The target is a fibronectin type-III domain-containing protein from Dactylosporangium matsuzakiense, possibly just one domain of it: MPSGLTATPRNAGTIRLTWTDNSGNESGFTVLNGAASRNAGANATSFDWDGLAPGTYMCFKVRAYNPSGVSAYTPTAQESWACATTAAV

The starting binder was a 115-residue nanobody: QVQLQESGGGLVQAGGSLRLSCAVSGISSPVEMYYWYRQAPGKQRELVAIILLGGRSGYADSAKGRFTISRDNTKNTVYLQMDNLKPEDTAVYYCNAYYDDGTYWGQGTQVTVSS

The site spanned target strand residues such as Leu32, Gly55 to Cys59 and Arg63, along with loops carrying Asn33 to Ala35 and Gln78 to Trp81. All three of the binder's CDR loops touched it, as did part of the framework. Residues are numbered sequentially along each chain, not by an antibody scheme. Every structure and outcome here came from computation, and nothing was measured in an assay.

The first mutant was Glu32Asp/Tyr35Asn, in CDR1, and predicted binding went up sharply. Asp32 kept the hydrogen bond and packing that glutamate had made with the target's Gln78. Tyr35 had lain against the target's Asn33, Gly34 and Ala35, hydrogen bonding to the Asn33 backbone, whereas Asn35 made no lasting contact. The shorter acid may have fitted better, or the ring may have crowded the loop, but the two effects could not be separated. This became the current lead.

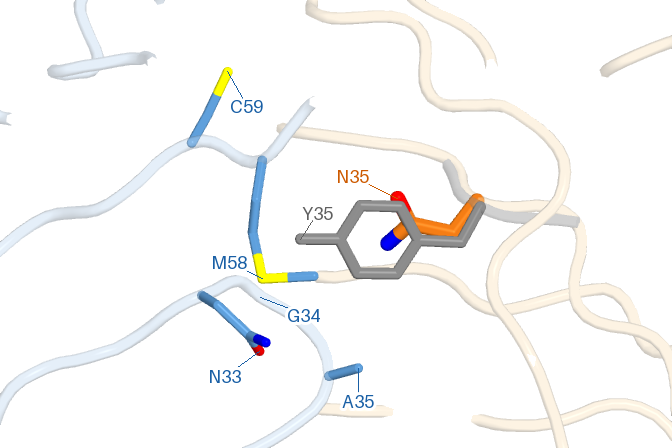
Tyr35Asn near the target's Asn33, Gly34 and Ala35, with the old side chain in gray, the new one in orange and target residues in blue. The close-ups each come from a single predicted structure, whose polar contacts are dashed; the discussion ignores those that don't recur across predictions.

The verdict on Leu53Tyr, in CDR2, was essentially unchanged predicted binding. Tyrosine rested on the target's Gln78 and Glu79 just as leucine had, suggesting room for a ring but no reward for it. The lead kept leucine.

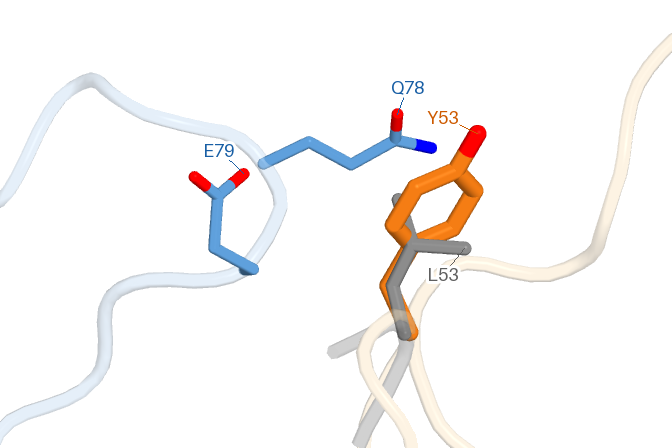
Leu53Tyr beside the target's Gln78 and Glu79.

In the model, Asp32Glu/Leu52Met left the binder far worse at binding. The restored Glu32 traded its hydrogen bond to the target's Gln78 for one to Trp81 and a salt bridge with Lys61. Met52, like leucine, sat against the target's Cys59 and Trp81, while the binder's Arg56 lost its hydrogen bond to the target's Tyr57. The longer side chains may have shifted CDR2, though neither could be blamed alone.

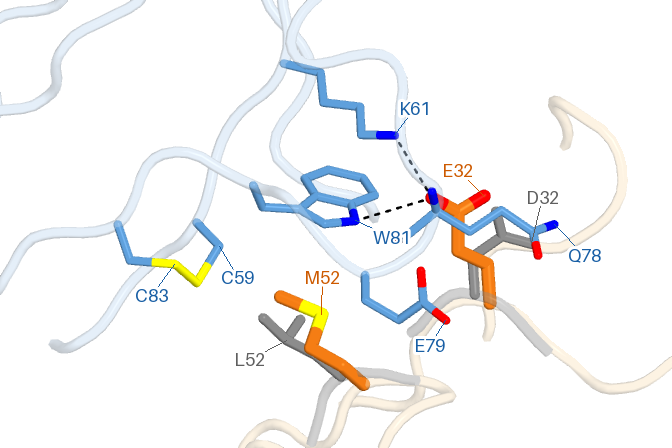
Leu52Met and Asp32Glu with the target's Cys59, Lys61, Gln78 and Trp81.

For Thr103Asp, in CDR3, the prediction was strongly unfavorable. Threonine had hydrogen bonded to the backbone of the target's Gly34, and aspartate retained only the packing on Ala35. A hydroxyl can donate a hydrogen bond to a backbone carbonyl and a carboxylate cannot, which may explain the loss.

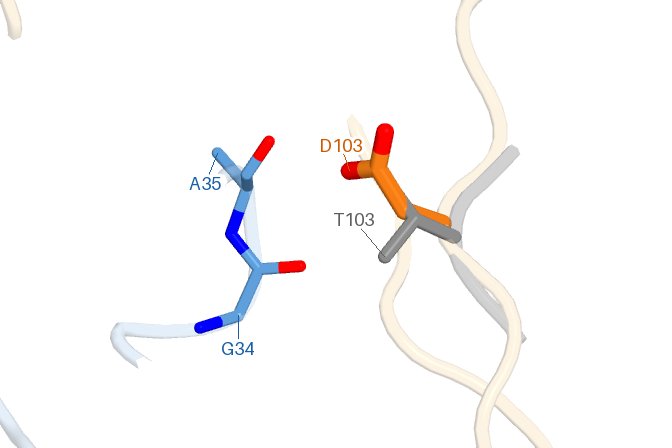
Thr103Asp next to the target's Gly34 and Ala35.

Tyr98Ser was highly unfavorable for predicted binding. The CDR3 tyrosine had nestled against the target's Leu32, Gly34 and Trp81, and with serine the binder could not be placed reliably. Removing the ring probably left this largely nonpolar patch uncovered.

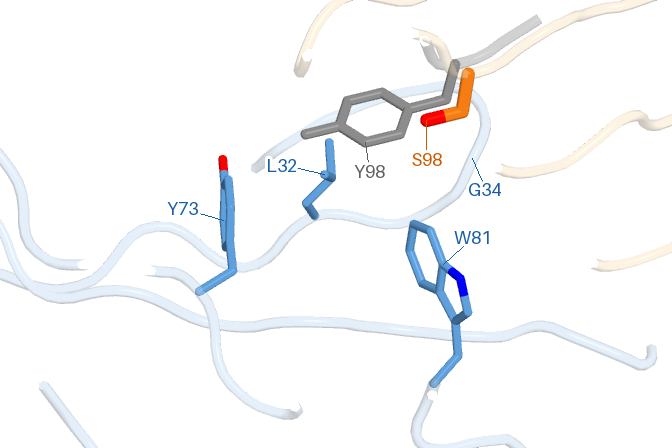
Tyr98Ser with the target's Leu32, Gly34 and Trp81.

With Leu53Ile, predicted binding stayed about where it was. Isoleucine touched the same target residues, Gln78 and Glu79, so moving the side chain's branch point seemed to matter little. The lead stood.

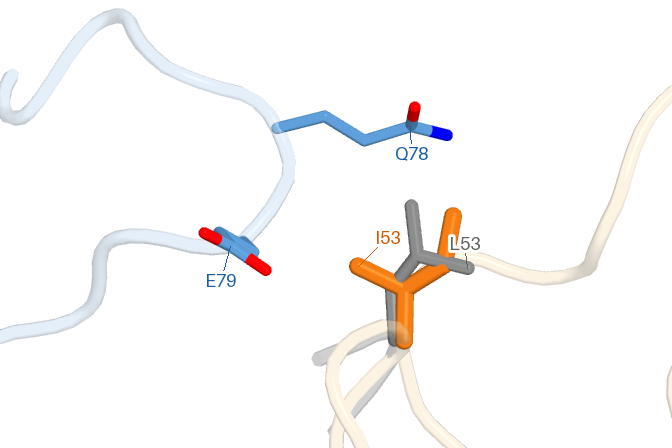
Leu53Ile beside the target's Gln78 and Glu79.

The verdict on Leu53Met/Asn96Ile was reduced predicted binding. Met53 held on to the target's Gln78 but not Glu79, and Ile96 in CDR3 touched Ala35 as asparagine had. Nearby, the binder's Asp101 lost its salt bridge with the target's Arg63 and leaned on Tyr73 instead. That lost charge pair was a plausible cost, but it could not be traced to either substitution.

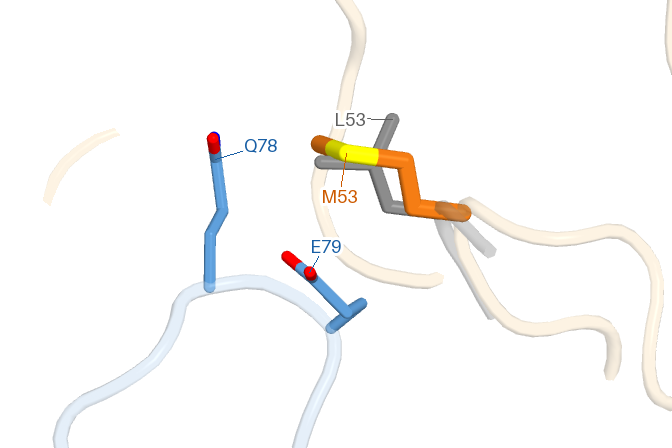
Leu53Met beside the target's Gln78 and Glu79.

In the model, Ser57Gly appeared to leave binding no better or worse, and it was not kept. Both residues only grazed the target's Tyr57, so this CDR2 hydroxyl probably contributed little.

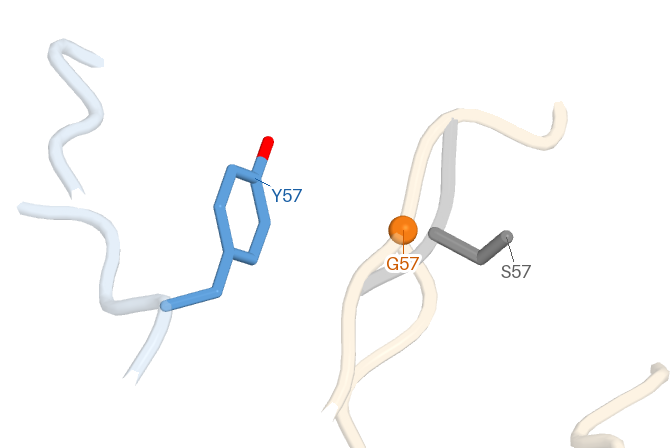
Ser57Gly near the target's Tyr57.

The prediction for Gly58Val/Asn96Thr was very unfavorable. The binder's Gly58 had brushed the target's Tyr57 and its Asn96 had rested on Ala35, but the mutant had no dependable docked position. Valine may have been too bulky or rigid for a glycine's place, although threonine could also have been responsible.

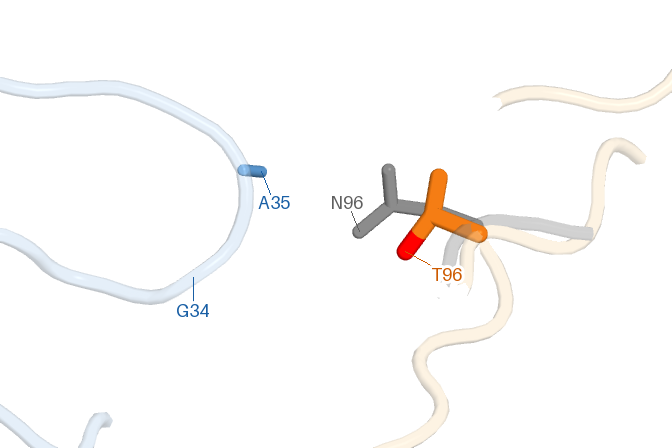
Asn96Thr near the target's Gly34 and Ala35, with the mutant laid onto the earlier design's pose.

Tyr59Ile, in CDR2, was favorable for predicted binding. Tyrosine had only skimmed the target's Gly55 and Tyr57, isoleucine made no persistent contact, and the binder's Leu53 drew away from the target's Glu79. The contacts did not explain the gain. This mutant became the current lead.

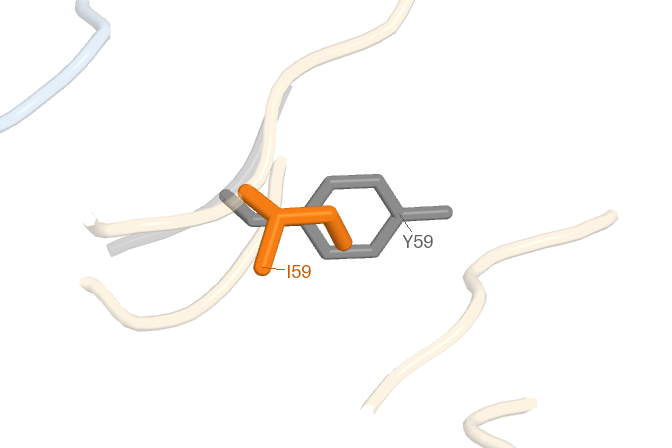
Tyr59Ile, with no target residue close enough to be drawn.

Predicted binding fell steeply with Leu52Asn/Leu53Arg. The leucines had covered the target's Cys59, Trp81 and Gln78, and their replacements gave no trustworthy complex. Since position 53 had tolerated other side chains, a polar asparagine against tryptophan was the likelier problem, though arginine was never tested alone.

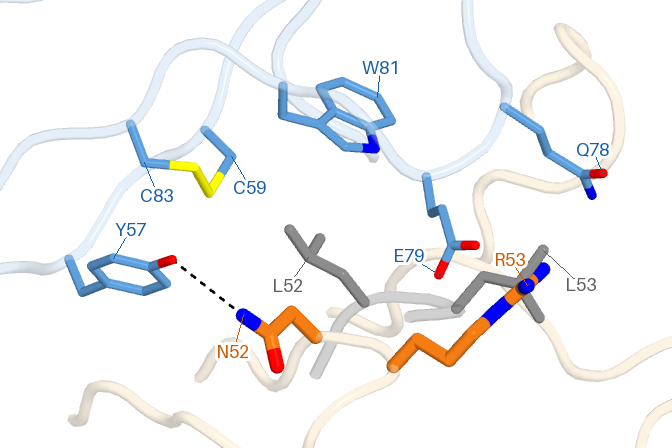
Leu52Asn and Leu53Arg with the target's Cys59, Gln78, Glu79 and Trp81.

The verdict on Leu52Val was weaker predicted binding. Valine still met the target's Trp81 but no longer reached Cys59. Being nonpolar was apparently not enough here, and leucine's length and shape seemed to fill the space better.

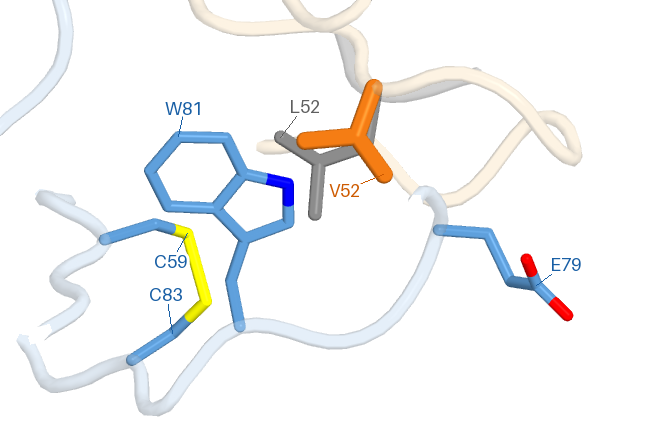
Leu52Val with the target's Cys59 and Trp81.

In the model, Tyr98Phe/Thr103Ser left the binder worse at binding. Phenylalanine preserved the packing on the target's Leu32, Gly34 and Trp81. Serine kept threonine's contacts and added a hydrogen bond to the backbone of the target's Ala35. Nothing in these contacts accounted for the decline, and the lead was unchanged.

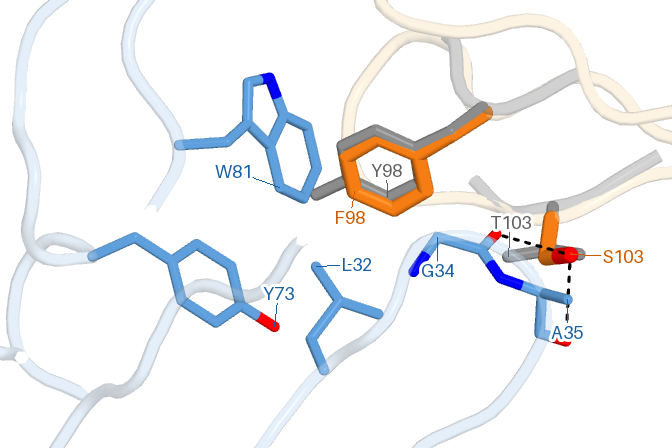
Tyr98Phe and Thr103Ser with the target's Leu32, Gly34, Ala35 and Trp81.

For Pro30Glu/Tyr98Met, the computed effect was strongly unfavorable. In CDR1, where proline had hardly reached the target's Gln78, Glu30 hydrogen bonded to it through the binder's backbone. Met98 touched the same residues as tyrosine. However, the binder's Leu47 left the target's Thr56, and the salt bridge between Asp101 and the target's Arg63 broke. Losing either a rigid proline or a flat ring could have unsettled the fit.

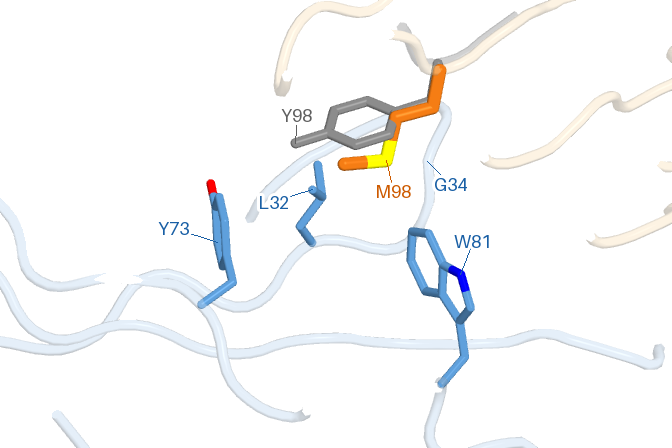
Tyr98Met with the target's Leu32, Gly34 and Trp81.

Asp101Glu was about neutral for predicted binding. The longer acid still formed the salt bridge with the target's Arg63, whose flexible side chain could presumably meet either length. Aspartate stayed in the lead.

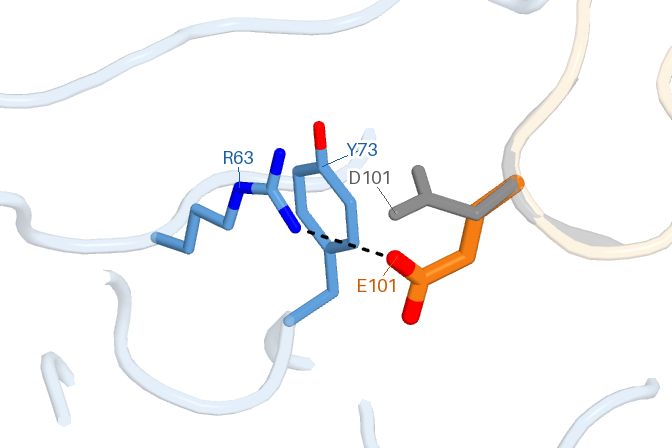
Asp101Glu with the target's Arg63 and Tyr73.

With Gly58Leu/Tyr98Phe, predicted binding dropped a long way. No reliable pose remained to compare with glycine's light touch on the target's Tyr57 or tyrosine's packing on Leu32, Gly34 and Trp81. Phe98 had docked in an earlier mutant, while both mutants that enlarged Gly58 had not, which cast suspicion on bulk at position 58.

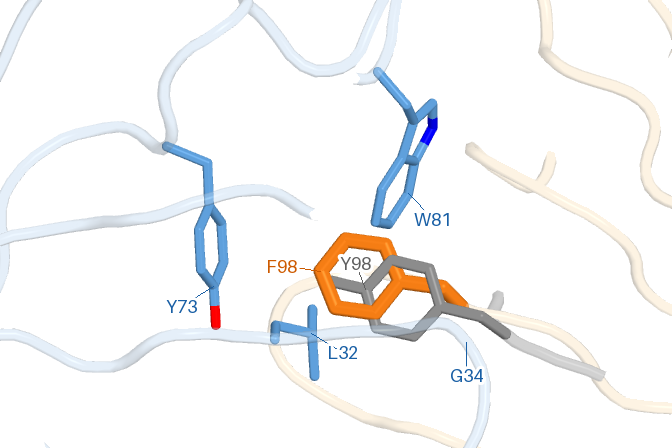
Tyr98Phe with the target's Leu32, Gly34 and Trp81.

The verdict on Ile50Leu/Thr103Ser was improved predicted binding. In CDR2, Leu50 kept isoleucine's contacts with the target's Tyr57 and Cys59 and also reached Met58. Ser103 again hydrogen bonded to the backbone of both Gly34 and Ala35, where threonine had bonded only to Gly34. Either could have helped, and both were carried forward. Serine's presence here also hinted that Tyr98Phe had been the liability in their earlier pairing.

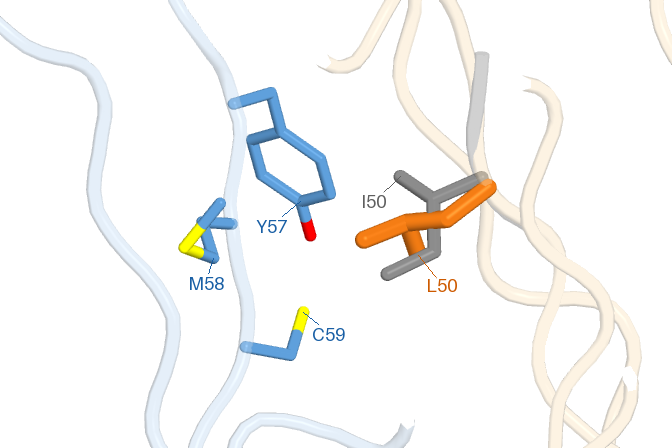
Ile50Leu with the target's Tyr57, Met58 and Cys59.

That mutant was the best overall, with a confidently modelled interface and far better predicted binding than the start. It carried Glu32Asp/Tyr35Asn/Ile50Leu/Tyr59Ile/Thr103Ser: QVQLQESGGGLVQAGGSLRLSCAVSGISSPVDMYNWYRQAPGKQRELVALILLGGRSGIADSAKGRFTISRDNTKNTVYLQMDNLKPEDTAVYYCNAYYDDGSYWGQGTQVTVSS

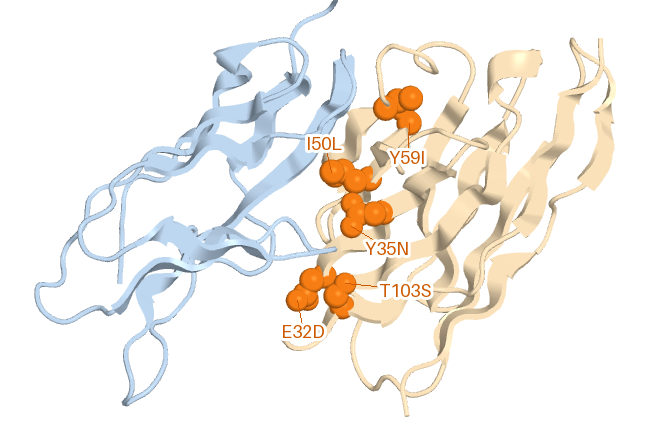
The final complex, with the target in pale blue, the binder in pale orange and side chains that differ from the start as orange spheres.

For this target, the predictions favor nonpolar cover for Trp81 and its surroundings. In the final design, the binder's Tyr98 lay against Leu32, Gly34 and Trp81, Leu52 against Trp81, and Met33 against Cys59 and Trp81, while Leu50 covered Tyr57 to Cys59. Around that core, they favor a small hydroxyl at binder position 103 for the Gly34 and Ala35 backbone, an acid of either length at 101 for Arg63, and aspartate at 32 for Gln78, a choice that arrived together with Asn35. Isoleucine was preferred to tyrosine at 59, while positions 53 and 57 allowed some variation.

The predictions argue against aspartate at 103 and against shrinking Tyr98 or Leu52. Every other replacement at those last two positions also fared worse, as did those at Gly58 and Asn96, although only in paired substitutions, so leaving all four alone is the cautious choice.